The target is a phage tail assembly protein from Candidatus Hamiltonella defensa.

Target sequence: MKSIALSKPIKVHNETISVLDIQEPTFDQVEKFGIPFSYSERGDMRLDTRSALAYLPELAGIPRSSAQQLALHDVFVASMTLVGFF

Starting minibinder: GKLIAEFPVEKASDEEIALLVDAAKEVIKEFGFSGVEFVLPKMKVIYYVPPGPSGDPDDFDLEIIDLN

The predicted pose of the binder on its target:
Amino acid sequence: MKSIALSKPIKVHNETISVLDIQEPTFDQVEKFGIPFSYSERGDMRLDTRSALAYLPELAGIPRSSAQQLALHDVFVASMTLVGFF
Amino acid sequence: GKLIAEFPVEKASDEEIALLVDAAKEVIKEFGFSGVEFVLPKMKVIYYVPPGPSGDPDDFDLEIIDLN
């Protein structure tokens, strides 16, 4: 589990949160959502943040509508946190 | 190698770009990329740390490309 500090708070149900706790993906979740990044032949990493965002409701225990509120910065940081589990 | 991060948001504001660049600096420190490209449908932001004795994430080149 890794916690990230949000640059912009998001609303979860009737609460506002400024910290997102991201759990490691399970085998079943990786099978369902896939690997959110790939490498080119040159060794460049390509990260699809849309794929990473698909994980977040399950890994952070938040509704999809709450995940959609995330600032662009926070989407990037959360996505890289997910990459770090692989 | 570099990191190419793709986002579904069409464009980023100057404030959003500044925050993304700050995050890119930390990502480079942690993962060792030579640079980070943020690719949006209507723009690309290229953060690059030149090789050499500085190697300082704060000594960087930034290019913003409008893809309209």

Every structure and every change in binding described here was predicted by a computer model, not measured.

## Mutant 1: F7→R + A23→Q

The first mutant, F7→R + A23→Q, came out far behind in the prediction. The binder's F7, on its first strand, had rested against target T49, L72, V75 and F76, while A23, on its first helix, had met F76. Putting charged and polar groups against this largely hydrophobic surface was probably costly, but the model could not place the mutant reliably, so there were no new contacts to examine.

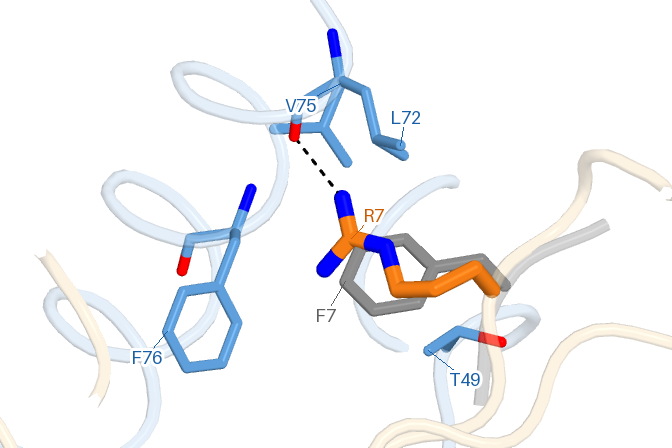
F7→R near target T49, L72, V75 and F76, with the old side chain gray, the new one orange and target residues blue. These views use one predicted model apiece and draw its polar contacts as dashes; only those that persist from model to model count as bonds in the text.

## Mutant 2: F33→Y + P50→S

F33→Y + P50→S was expected to enhance affinity. In a binder loop, F33 had packed against target M45, whereas the more polar tyrosine only grazed M45 and M80. Position 50, on the third strand, had no consistent target contact before or after. The contacts did not explain the gain, and neither substitution could be credited alone. Both were carried forward in the parent sequence, the best design so far.

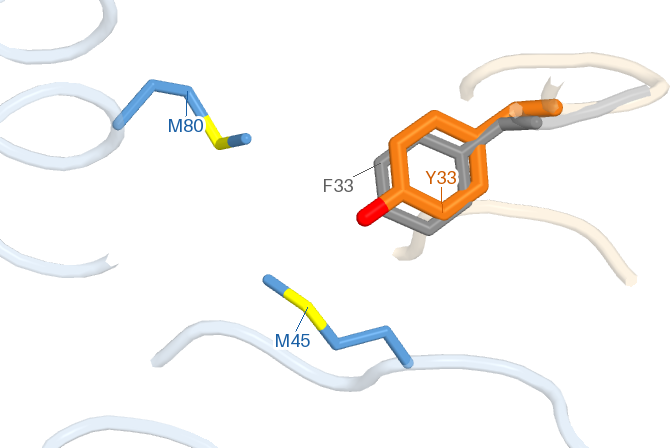
F33→Y beside target M45 and M80.

## Mutant 3: Y33→E

Y33→E came out ahead in the prediction and became the new parent sequence. Glutamate gave up even the tyrosine's light touch on the target methionines. Elsewhere, binder L20 regained a contact with target F76 lost in the previous step, while binder E6 lost its packing on R46, a backbone hydrogen bond to L47 and an unfavorable proximity to the like-charged D48. Position 33 may simply have been better suited to a polar residue facing solvent.

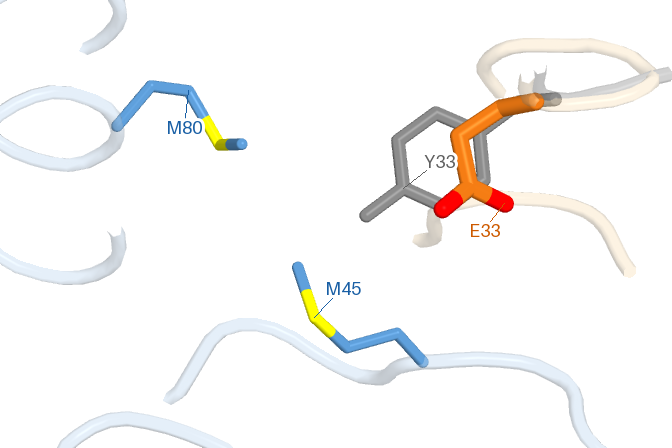
Y33→E near target M45 and M80.

## Mutant 4: E33→F + D58→N

E33→F + D58→N was predicted to be harmful. The restored phenylalanine packed on target M45 again, and loop position 58 made no lasting contact in either form. The result fitted a preference for polarity at 33, although D58→N may have contributed.

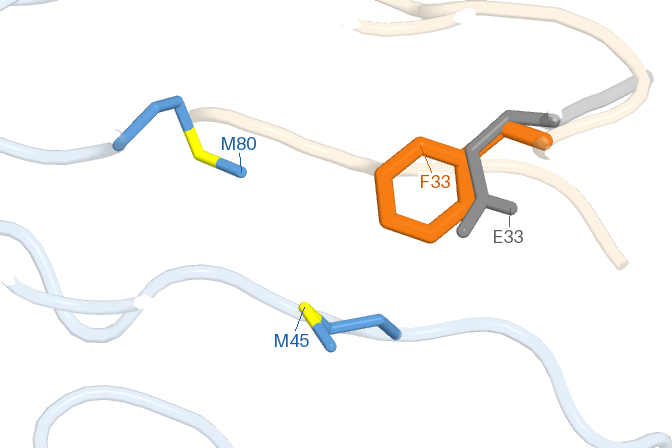
E33→F beside target M45 and M80.

## Mutant 5: E33→F + V36→I

With E33→F + V36→I, predicted affinity fell sharply. F33 reached target M45 and M80, and on the binder's second strand, isoleucine packed against F76, which valine had only brushed. For all that added hydrophobic contact, a mutant restoring F33 had again fared worse.

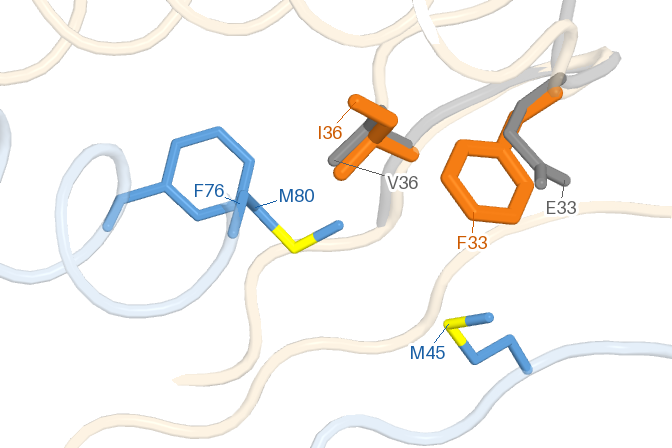
E33→F + V36→I with target M45, F76 and M80.

## Mutant 6: E6→I + A23→M

The pair E6→I + A23→M was expected to reduce affinity. Binder E6 had formed a salt bridge with target R46. Isoleucine could not, though it packed on D48 and its backbone hydrogen-bonded to L47 and T49. M23 reached target H73 as well as F76, while binder V27 lost M80. Either the missing charge pair or the extra bulk on the helix could have been responsible.

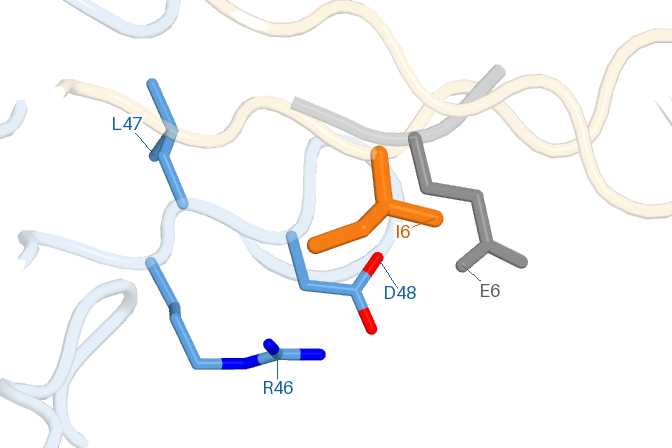
E6→I beside target R46, L47 and D48.

## Mutant 7: E6→D + F38→W

E6→D + F38→W was predicted to be very harmful. Aspartate kept the salt bridge to target R46 and the backbone hydrogen bond to T49. Tryptophan, on the second strand, still met target F76, but binder A5 and L20 no longer did. The larger ring may have displaced its neighbors, though a cost from the shorter acid could not be excluded.

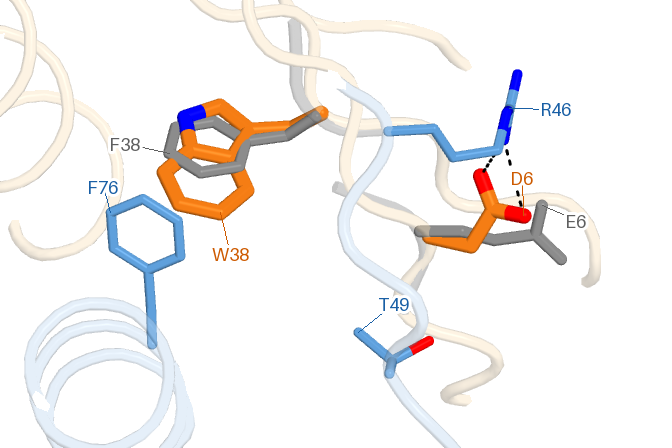
E6→D + F38→W with target R46, T49 and F76.

## Mutant 8: L3→Q + F38→Y

L3→Q + F38→Y finished behind the parent sequence in the prediction. On the first strand, L3 had lain against target M45, F76 and M80, and glutamine kept only the methionines. Y38 stayed on F76, while binder L20 lost it. Each substitution brought a polar group into hydrophobic surroundings, a plausible cost for either.

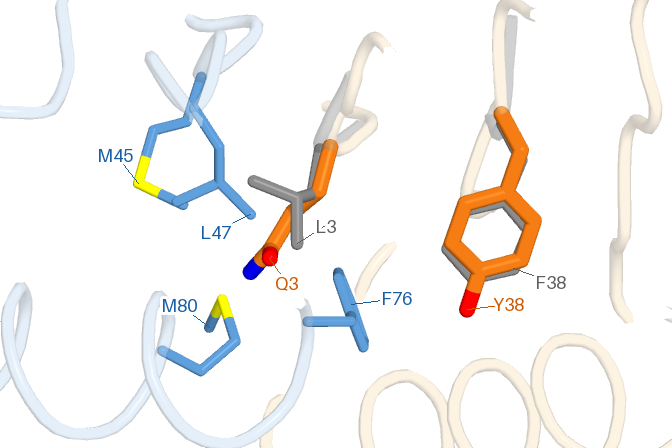
L3→Q + F38→Y among target M45, L47, F76 and M80.

## Mutant 9: A12→K + V36→F

A large loss of affinity was predicted for A12→K + V36→F. Lysine, in a binder loop, packed on target L72, which alanine had scarcely reached. F36 pressed against F76 and M80, but binder L3 and A5 lost F76. Crowding around that target ring was one possible cause, and a charge beside the nonpolar L72 was another.

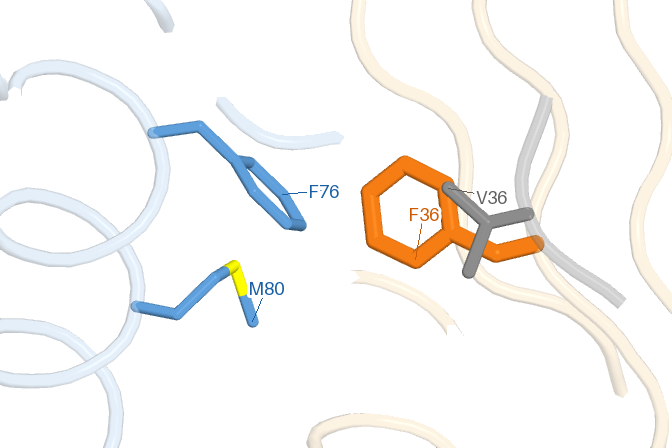
V36→F against target F76 and M80.

## Mutant 10: F38→L

F38→L was predicted to be harmless, but it offered no gain and was not kept. Leucine packed on target F76 as phenylalanine had, and binder V36 now joined it. An aromatic ring seemed unnecessary here when a somewhat smaller hydrophobic side chain filled in.

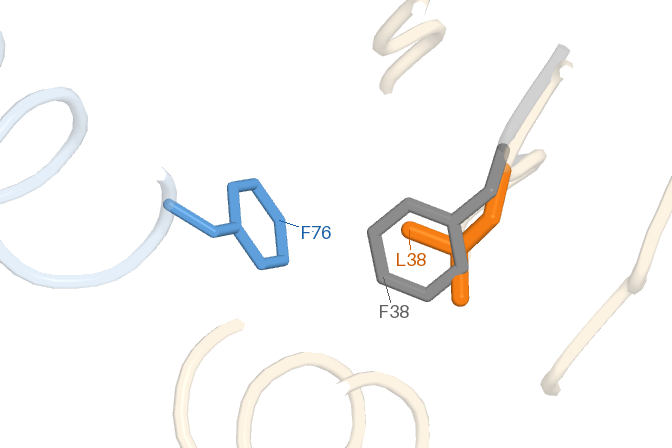
F38→L beside target F76.

## Mutant 11: L3→V + F31→V

Predicted affinity held about level with L3→V + F31→V, and the parent sequence stayed. V3 kept target M45 and M80 but lost F76, and position 31, on the first helix, lost M80. Perhaps in compensation, binder F7 gained V75 and V36 gained F76. Since valine at 3 gave up the same contact as glutamine had, that loss alone seemed a poor explanation for mutant 8.

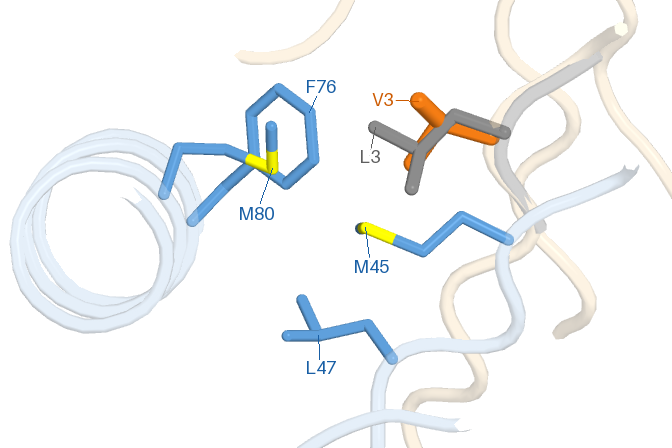
L3→V among target M45, L47, F76 and M80.

## Mutant 12: E37→D

E37→D came out far behind in the prediction. Neither acid at this second-strand position touched the target consistently. Binder L20 moved from target F76 to H73, and V36 gained F76, but these shifts did not readily explain so large an effect. Aspartate is generally less comfortable in a strand than glutamate, so the binder's own fold may have suffered.

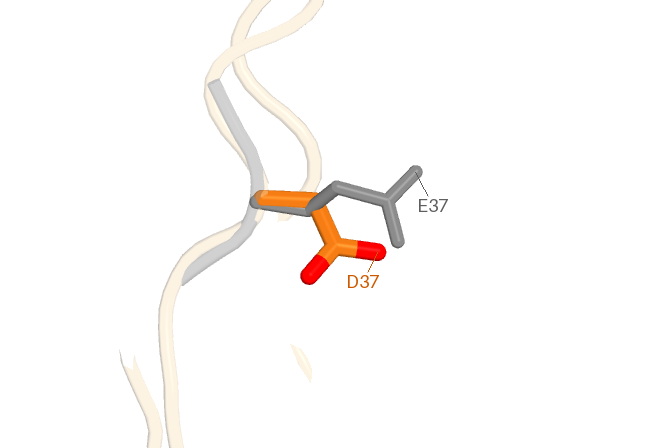
E37→D, with no target residue near enough to be drawn.

## Mutant 13: I4→L

The single substitution I4→L was expected to weaken binding. Both residues packed on target R46 and made backbone hydrogen bonds with M45 and L47, pairing the binder's first strand with the target's. The contacts therefore gave no explanation. Isoleucine branches close to the backbone, which favors a strand, and it may have held this pairing more steadily.

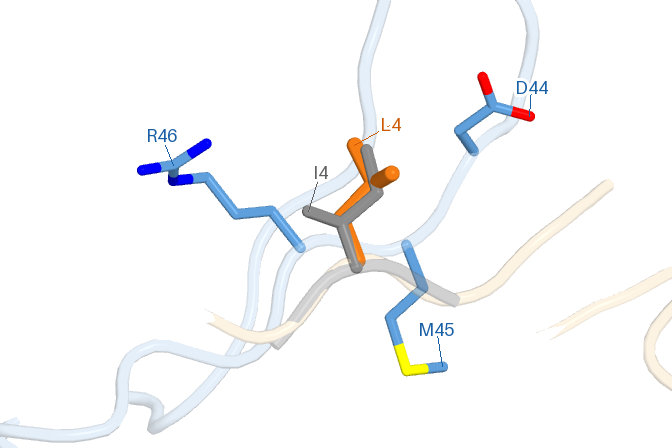
I4→L alongside target D44, M45 and R46.

## Mutant 14: L3→F

L3→F was predicted to be harmful. Phenylalanine retained target M45, F76 and M80 and added L47, so no contact was missing. Given that valine had been tolerated in mutant 11, the site seemed to prefer a compact aliphatic side chain to a broad, rigid ring.

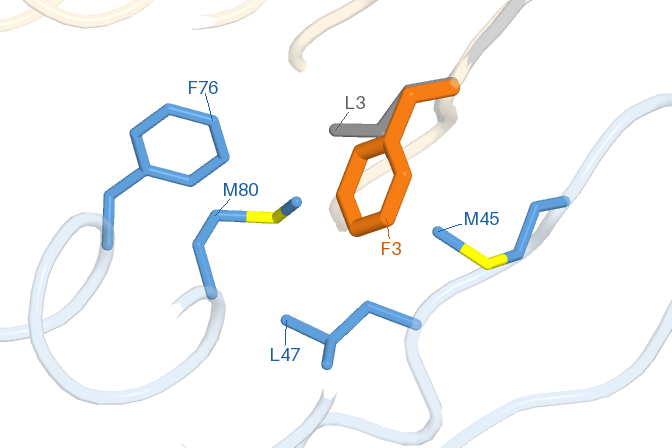
L3→F among target M45, L47, F76 and M80.

## Mutant 15: I4→Q + V27→T

The prediction put I4→Q + V27→T behind the parent sequence. Q4 preserved the backbone pairing but no longer packed on target R46. On the first helix, threonine only skimmed F76 and M80, where valine had sat snugly. Both substitutions traded hydrophobic packing for polarity, and either could have mattered.

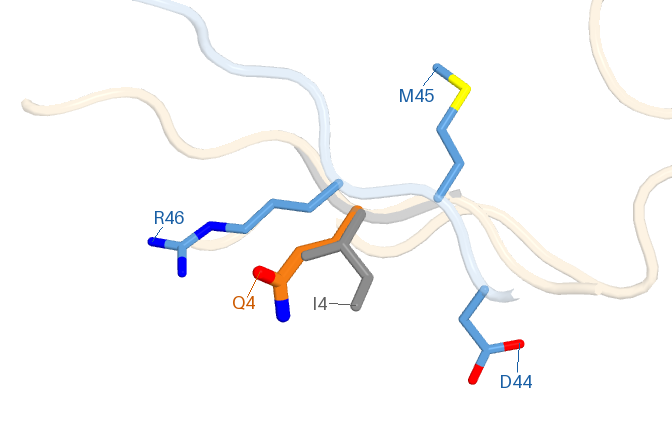
I4→Q alongside target D44, M45 and R46.

## Mutant 16: F7→L

F7→L left expected affinity essentially unchanged and was not adopted. Leucine kept the contact with target L72 and let go of F76. Set beside mutant 1, this suggested that hydrophobic character mattered more here than the ring, although arginine had never been tested alone.

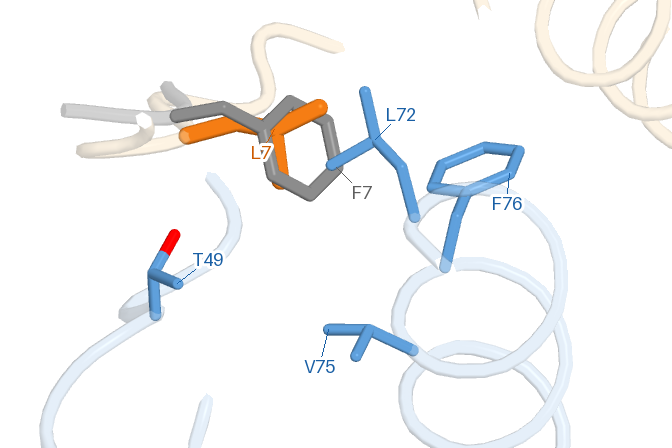
F7→L near target T49, L72, V75 and F76.

## Mutant 17: F38→L + P41→I

F38→L + P41→I was expected to reduce affinity. L38 again packed on target F76, and loop position 41 made no steady contact with either side chain. Because F38→L had been neutral alone, P41→I was the likelier cause, perhaps because proline's rigidity helped shape the loop.

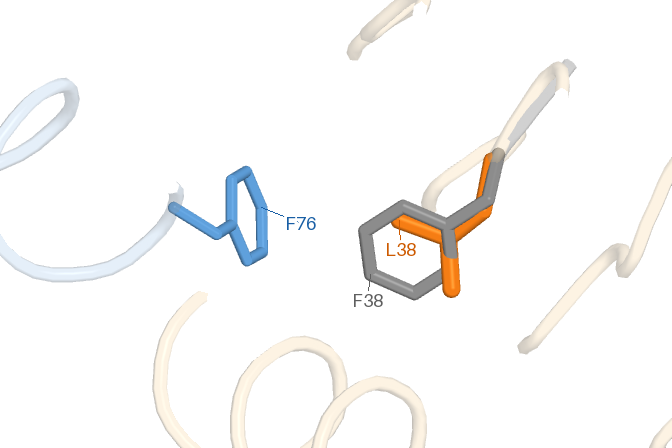
F38→L next to target F76.

## Mutant 18: V36→I + F38→L

V36→I + F38→L came out about even in the prediction and was not kept. I36 and L38 both packed on target F76, while binder A23 lost it. Isoleucine at 36 was thus tolerated, at least beside the smaller leucine, which cast further suspicion on F33 in mutant 5.

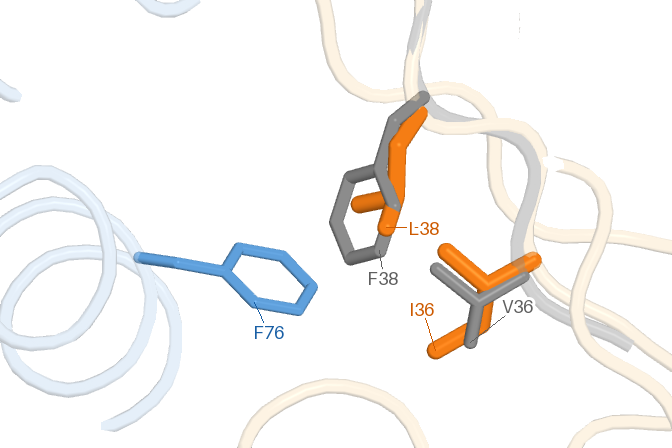
V36→I + F38→L around target F76.

## The resulting design

The best design overall was mutant 3, which differed from the start by F33→E + P50→S. It came out ahead of the starting binder, with a confidently predicted interface.

Final sequence: GKLIAEFPVEKASDEEIALLVDAAKEVIKEFGESGVEFVLPKMKVIYYVSPGPSGDPDDFDLEIIDLN

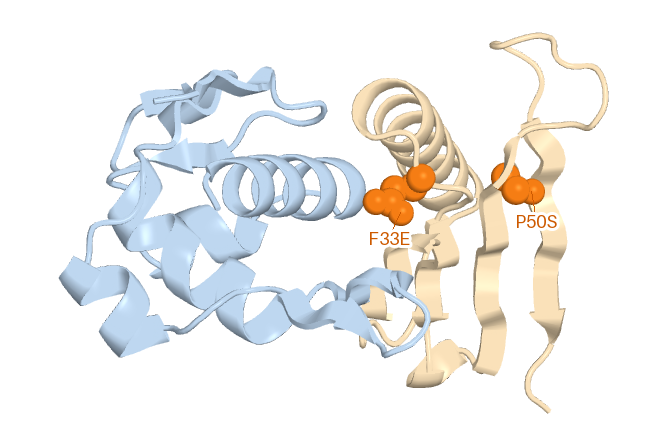
The whole final complex, with the target pale blue, the binder pale orange and side chains that differ from the start as orange spheres.

The predictions favored a binder that paired its first strand with the target's, through the backbones of binder K2 and I4 and target D44, M45 and L47. Isoleucine did better than leucine at 4, where it lay against target R46. Binder E6 added a salt bridge to R46, though its value was never isolated.

The rest of the interface was mainly hydrophobic and centered on target F76. Binder L3, A5, F7, L20, A23, V27 and F38 surrounded that ring, with L3, V27 and F31 covering M80, F7 and L20 covering L72, and L19 meeting H73. Moderate size sufficed: leucine served at 7 or 38, and paired substitutions tolerated valine at 3 and 31 and isoleucine at 36. At 33, the predictions preferred glutamate, free of the target, to an aromatic residue touching it.

The predictions argued against phenylalanine at 3 and, less certainly because the substitutions came in pairs, against greater bulk at 23 or 38, an aromatic ring at 36, or polar groups in the hydrophobic patch. They also favored keeping E37 and probably P41, even though neither made steady contact with the target.